# Side-chain replacements in a minibinder for a pentapeptide repeat protein

The target is a pentapeptide repeat-containing protein from Thiolapillus sp.

Target sequence: MKILLFISLLPVITSAWSASPGTPERGNCDKPMPETDLRHCSFAGKRIDGLDIQGAVLNGVDFSNARLNGCNLSGASLKEANLKWAFLTDCTIRKADFLEAELFHTTFDGSVLDGSRFVGADMFGANLNDVSARDANFQDAYMKDIAMDRE

Starting binder sequence: MILEVELETEEGTYVVEIDSEKGIDKNNSTEDLSDEEFLNDATFYAIYLLKLNEGIDIFASDADVEIEQIG

Structure prediction before any mutation:
């Protein structure tokens, strides 16, 4: 029992110093994981079904033309991410942050966007058919030519 | 600008007509057929439309791409 007390004190403090406060550990682009920093990665044109990177830091990441069917991006930060011509179909995307993201012709069909922030996002031509977007924030989003068949 | 994008793959040749004013982000493009970024955007939009409308999923790296202005 004594070992647990020492381990919890030392690793927590050391880990916080090796990574800036609020910055998760650097992730692996070939094996992306939840709660990691993936900002150095590119997923342009990739197909990754069932991708689970909830809580990841993806600011500025290139997802252009990516195919992410069945993904989980809940709690992820995608500020200024490039999602142009991407397919985020049948995904769980609760409370994700798309601040000023490029969502030009992004397809979200069948996805759950509840509580997500799209503030200032470019959503021209985005497809939002069959989505849930309860409590989502679209303030200042550019939403011309979107497709939407839900409230 | 109306473009015809021809995508030749080992599985077949696909021809997609796109409207660059609808599917290419003007903020990152010069609408110039000599501009590599514009051609890449046109390719991605054509591939996007094939998947969206026909269910055909191809990778740009597996295709020989020809792009021509037709309107």
């Amino acid at each position: 029992m004594k070992i647990l007390l020492f381990i919890s004190l030392l690793p927590v403090i050391t880990s916080a110093w090796s990574a800036s406060p609020g910055t998760p550990e650097r992730g692996n682009c070939d094996k992306p994981m939840p709660e990691t920093d993936l900002r150095h990665c590119s997923f342009a044109g990739k197909r990754i079904d069932g991708l689970d990177i909830q809580g990841a830091v993806l600011n500025g990441v290139d997802f252009s033309n990516a195919r992410l069917n069945g993904c989980n991006l809940s709690g992820a930060s995608l500020k200024e991410a490039n999602l142009k011509w991407a397919f985020l179909t049948d995904c769980t995307i609760r409370k994700a942050d798309f601040l000023e993201a490029e969502l030009f012709h992004t397809t979200f069909d069948g996805s759950v966007l509840d509580g997500s922030r799209f503030v200032g996002a470019d959503m021209f031509g985005a497809n939002l058919n069959d989505v849930s977007a309860r409590d989502a924030n679209f303030q200042d989003a550019y939403m011309k030519d979107i497709a939407m068949d839900r409230e | 600008m109306i473009l015809e994008v021809e995508l030749e793959t080992e599985e077949g040749t696909y021809v997609v007509e796109i409207d660059s004013e609808k599917g290419i982000d003007k903020n990152n493009s010069t609408e110039d057929l000599s501009d590599e970024e514009f051609l890449n955007d046109a390719t991605f939009y054509a591939i996007y439309l094939l998947k969206l409308n026909e269910g055909i999923d191809i990778f740009a790296s597996d295709a020989d791409v020809e792009i021509e202005q037709i309107g």

All structures and binding changes here are computed predictions, not measurements.

## Step 1

What does K to R at binder position 51 do?

Prediction: Predicted affinity falls, so the start remains the working design. K51, in the binder's first helix, rests against target R67 and F87, while the variant cannot be placed reliably. Both side chains are positive, so arginine's broader tip may be the difficulty.

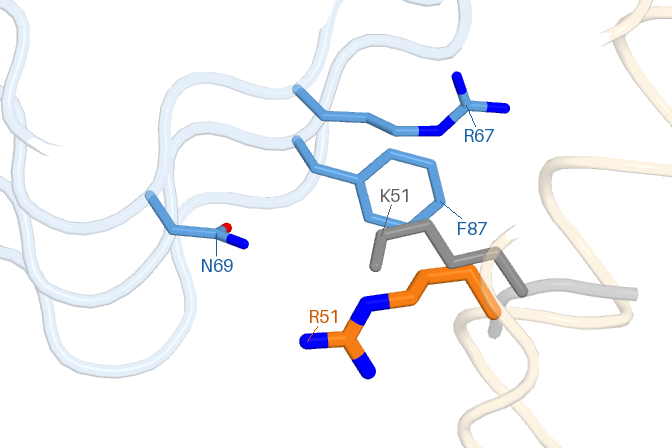
K to R at position 51 near target R67, N69 and F87, with the old side chain gray, the new one orange and target residues blue. The close-ups each come from a single predicted structure, whose polar contacts are dashed; a bond that most other predictions lack is treated as absent in the text.

## Step 2

How does F to N at position 44 fare?

Prediction: The variant is predicted to bind better and becomes the working design. Either helix residue lies against target N65 and W85, and this spot may prefer a small polar amide to a hydrophobic ring. The contacts alone do not explain the gain: binder G23 and I58 lose backbone hydrogen bonds, and binder Y45 loses contact with target W85.

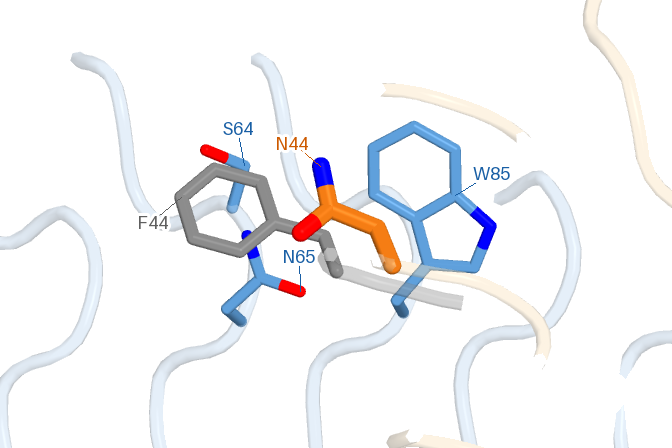
F to N at position 44, with target S64, N65 and W85.

## Step 3

What follows from D to A at position 41 with N to R at position 44?

Prediction: A large predicted loss rules the pair out. Binder D41 and N44 both meet target W85 from the helix, and the variant has no dependable binding arrangement. Alanine may be too short or arginine too large, but their effects cannot be separated.

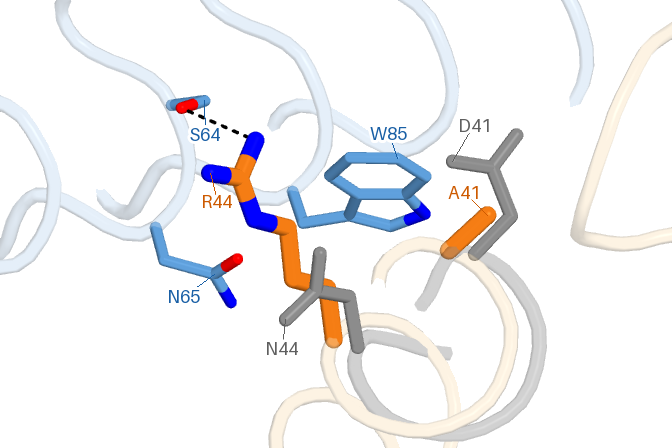
D to A at position 41 and N to R at position 44, with target S64, N65 and W85.

## Step 4

What about D to W at position 25 with L to D at position 52?

Prediction: The pair is expected to reduce affinity sharply and is dropped. Binder loop residue D25 forms a salt bridge with target K84, and binder helix residue L52 covers target F87. The variant's placement is uncertain, but losing the bridge or putting a charge beside the ring could each be costly.

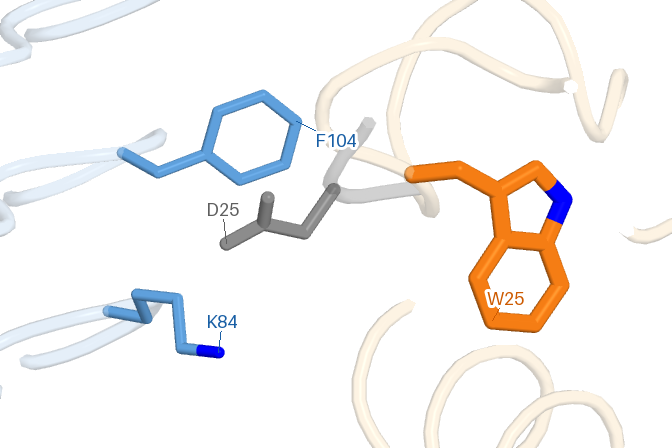
D to W at position 25, with target K84 and F104.

## Step 5

Does Q in place of F at position 59 matter?

Prediction: It is expected to hurt, so F59 stays. Glutamine keeps this loop's contact with target R47 and hydrogen-bonds to the backbone of target G45, while binder N44 gains a bond to target N65. A flat ring against arginine may be worth more than these additions.

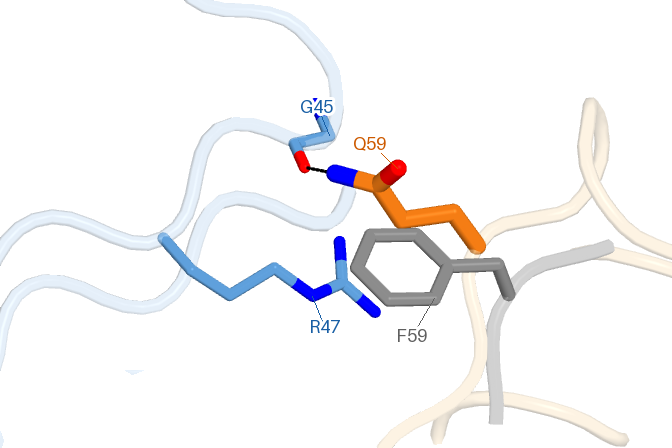
F to Q at position 59, with target G45 and R47.

## Step 6

How do D to W at position 41 and Y to S at position 48 fare together?

Prediction: Predicted affinity falls steeply, and neither is kept. Binder D41 touches target W85, while binder Y48 nestles among target W85, F87 and H105, hydrogen-bonding to T107 and the H105 backbone. No trustworthy complex emerges for the variant. Serine probably cannot span that space, though the added tryptophan could also crowd the helix.

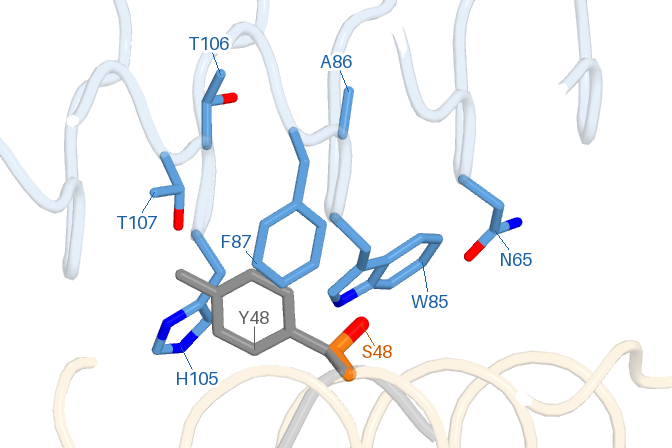
Y to S at position 48, laid onto the earlier design's pose, with target residues including W85, F87, H105 and T107.

## Step 7

What does G to I at position 23 do?

Prediction: Predicted affinity rises, and I23 joins the working design. Glycine in this loop grazes target W85, F104 and H105, and isoleucine only brushes W85 and F104. Binder K22 gains a salt bridge with target D145, while binder Y48 loses its bond to the target H105 backbone. The branched residue may act indirectly by restricting the loop.

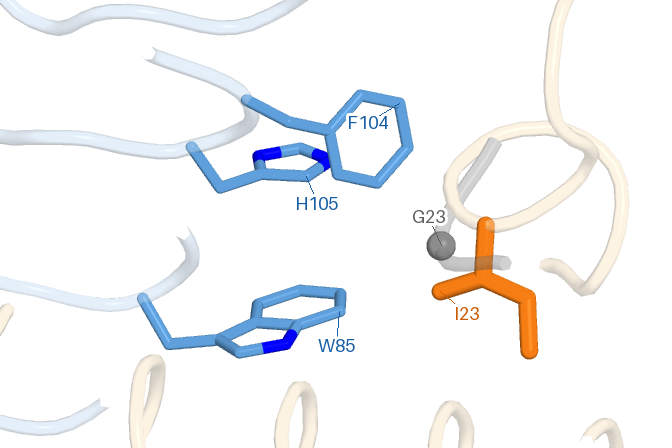
G to I at position 23, with target W85, F104 and H105.

## Step 8

What happens with L to K at position 52?

Prediction: The variant is predicted to bind far worse, so L52 remains. Leucine offers target F87 a hydrophobic surface, and with lysine the binder finds no convincing fit. A charged group seems poorly tolerated here.

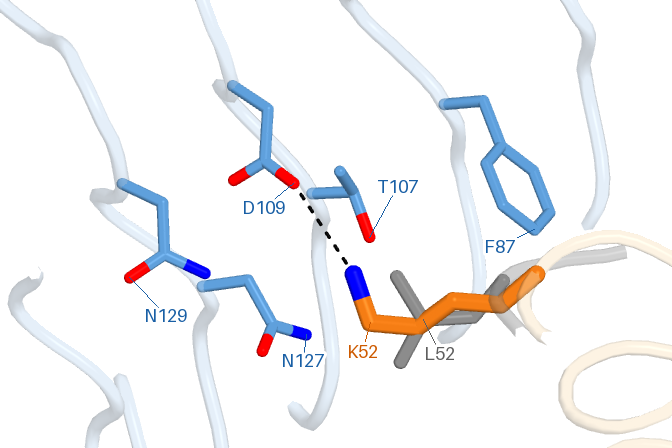
L to K at position 52, with target F87, T107, D109, N127 and N129.

## Step 9

How does E to L at position 21 compare?

Prediction: Predicted affinity is about the same, and E21 is retained. Both side chains merely skim target F124 from a loop, which may be why removing the charge matters little.

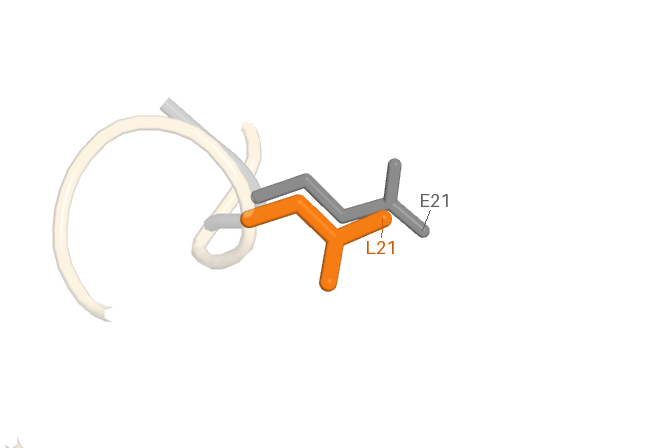
E to L at position 21, with no target residue close enough to draw.

## Step 10

What comes of I to L at position 47 with L to Q at position 52?

Prediction: The pair is expected to hurt greatly and is set aside. Helix position 47 only grazes target R67 either way. Glutamine trades leucine's close contact with target F87 for glancing ones with F87, T107, D109 and N127, and binder Y48 loses contact with target H105. Step 8 makes position 52 the likelier cause, though this pair does not isolate it.

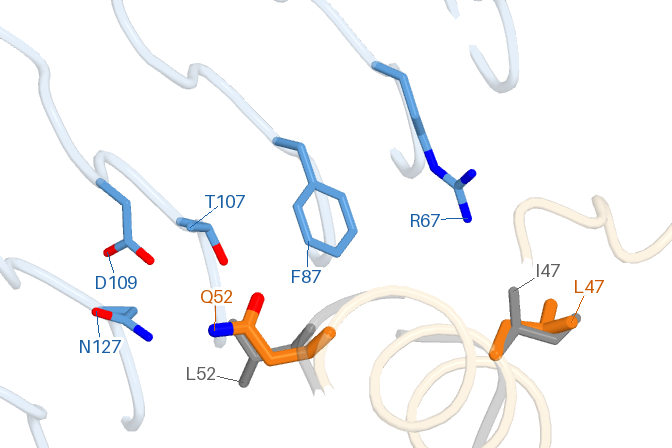
I to L at position 47 and L to Q at position 52, with target R67, F87, T107, D109 and N127.

## Step 11

What is the effect of K to I at position 51?

Prediction: This is a predicted loss, and K51 stays. Isoleucine still meets target F87, and polar contacts appear elsewhere, including a salt bridge from binder E37 to target K84. However, binder Y48 loses contact with target W85 and H105, and binder K22 loses its bridge. Branching near the backbone may shift how the helix sits.

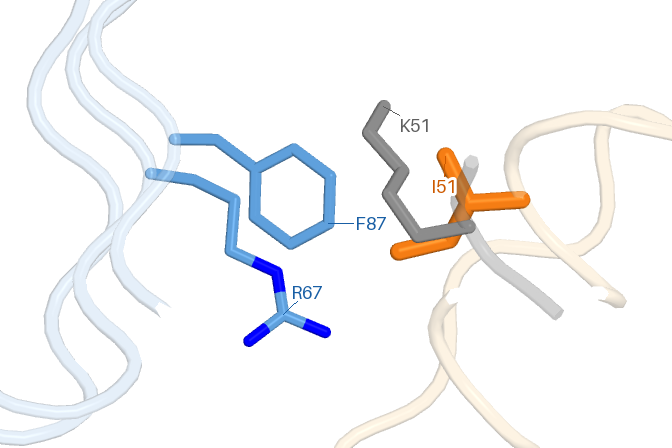
K to I at position 51, with target R67 and F87.

## Step 12

What about F to Y at position 59?

Prediction: Expected affinity holds roughly level, so F59 is kept. Either ring leans on target R47, consistent with the ring mattering and the hydroxyl adding little.

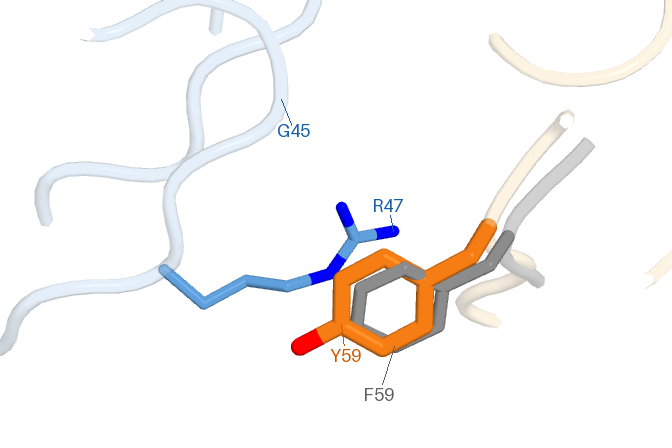
F to Y at position 59, with target G45 and R47.

## Step 13

How does Y to H at position 45 fare?

Prediction: The variant is predicted to bind about equally well, and Y45 remains. Histidine preserves this helix position's contacts with target W85 and H105, suggesting a smaller ring suffices. It also hydrogen-bonds to W85, and binder Y48 regains its bond to the target H105 backbone, without evident benefit.

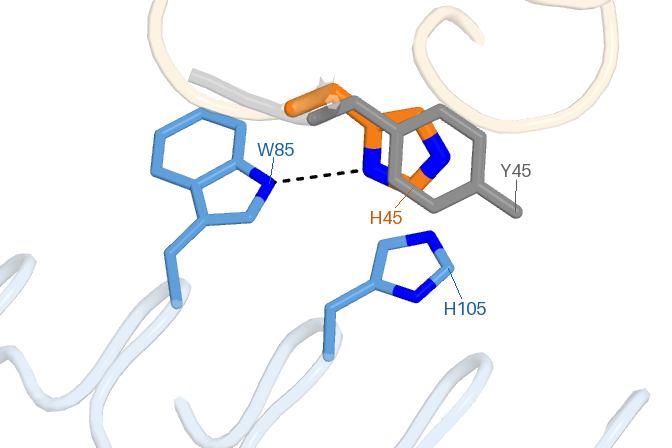
Y to H at position 45, with target W85 and H105.

## Step 14

What do I to W at position 24 and D to V at position 57 do together?

Prediction: Predicted affinity drops sharply, and both loop replacements are discarded. Binder I24 scarcely reaches target F104, whereas binder D57 forms salt bridges with target R47 and R67. The variant's position on the target is unresolved. Valine cannot pair with those charges, but tryptophan's bulk may contribute too.

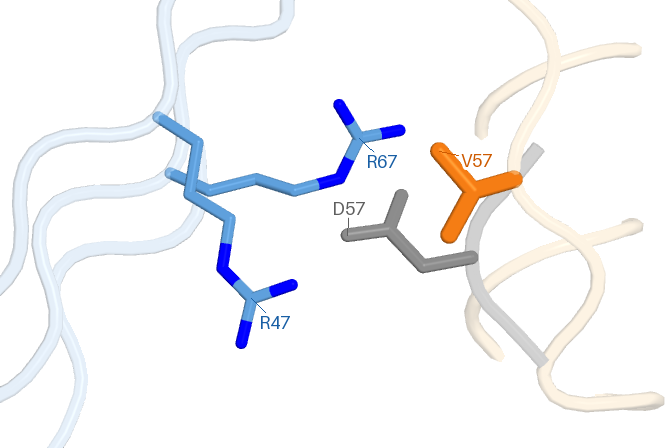
D to V at position 57, with target R47 and R67.

## Step 15

What happens with D to Y at position 57?

Prediction: This replacement is expected to reduce affinity greatly, so D57 stays. No reliable complex is modelled with tyrosine. The likely cost is losing the compact negative group that pairs with target R47 and R67.

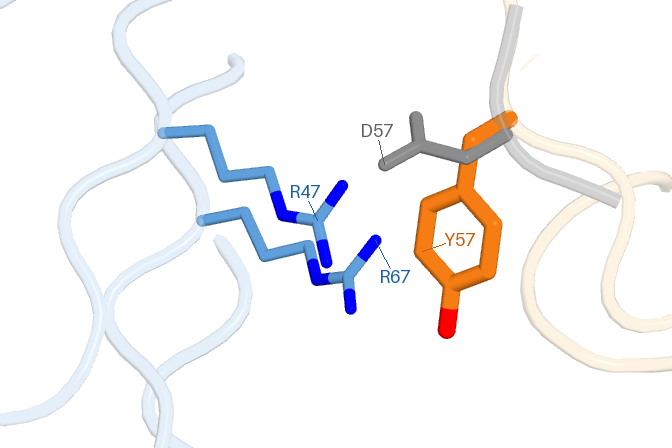
D to Y at position 57, with target R47 and R67.

## Step 16

How does N to I at position 44 compare?

Prediction: The variant is predicted to bind worse, and N44 is retained. Both residues touch target W85, but binder D41 loses its contact with that ring, even as binder Y48 recovers its bond to the target H105 backbone. Together with step 2, this suggests position 44 prefers a small polar side chain.

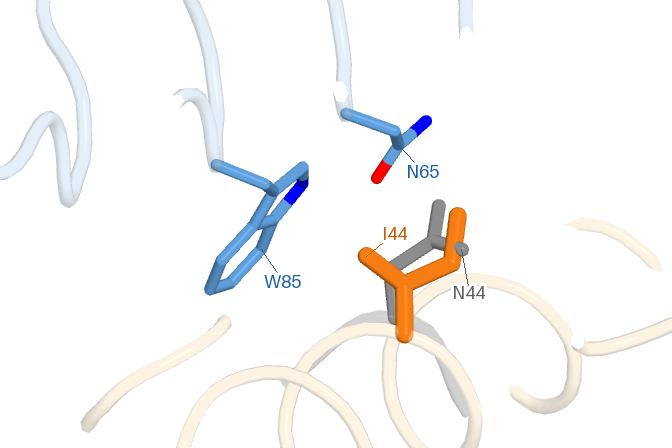
N to I at position 44, with target N65 and W85.

## Step 17

What follows from Y to K at position 48 with K to M at position 51?

Prediction: The pair is expected to enhance affinity and enters the working design. Like tyrosine, K48 lies along target W85 and F87. It also hydrogen-bonds to target H105 and N127 and to the backbones of H105 and G125, plausibly because its flexible chain ends in an amine. M51 keeps the contact with target F87 and removes a positive charge near target R67. Elsewhere, binder D41 and N44 gain hydrogen bonds, while binder L52 loses its close contact with F87 and binder K22 its salt bridge. Neither replacement can be credited alone.

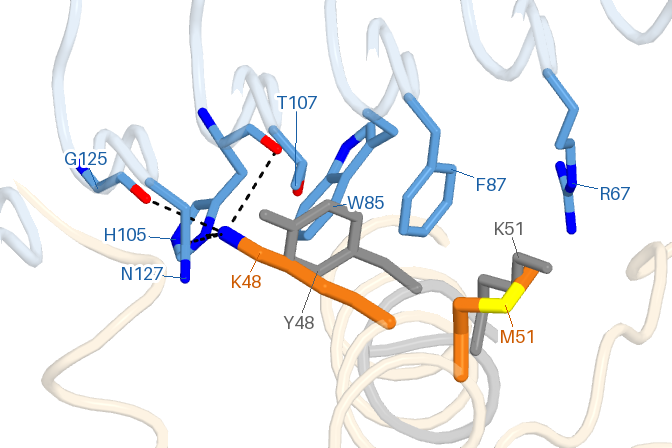
Y to K at position 48 and K to M at position 51, with target residues including R67, W85, F87, H105, G125 and N127.

## The resulting design

The best design overall carries G to I at position 23, F to N at position 44, Y to K at position 48 and K to M at position 51. It is predicted to bind far better than the start, and its interface is modelled with confidence.

Final binder sequence: MILEVELETEEGTYVVEIDSEKIIDKNNSTEDLSDEEFLNDATNYAIKLLMLNEGIDIFASDADVEIEQIG

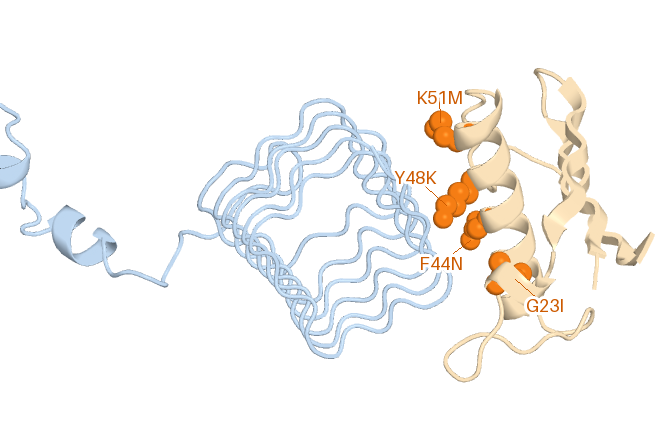
The whole final complex, with the target pale blue, the binder pale orange and side chains that differ from the start as orange spheres.

## What this target wants from a binder

The predictions favor a helix laid across target W85, F87 and H105, carried by binder positions 41, 44, 45, 48 and 51. They prefer small, polar asparagine at 44 and accept tyrosine or histidine at 45. Lysine at 48 with methionine at 51 combines contact with the target's rings and hydrogen bonds beside them. Binder D41 bonds to target W85, though it is never varied alone.

In the binder's loops, they favor isoleucine at 23, aspartate at 57 to pair with target R47 and R67, and an aromatic ring at 59 against R47.

They disfavor lysine, and probably other polar residues, in place of binder L52. They also weigh against arginine or isoleucine at 51, phenylalanine or isoleucine at 44, glutamine at 59 and removing the negative charge at 57.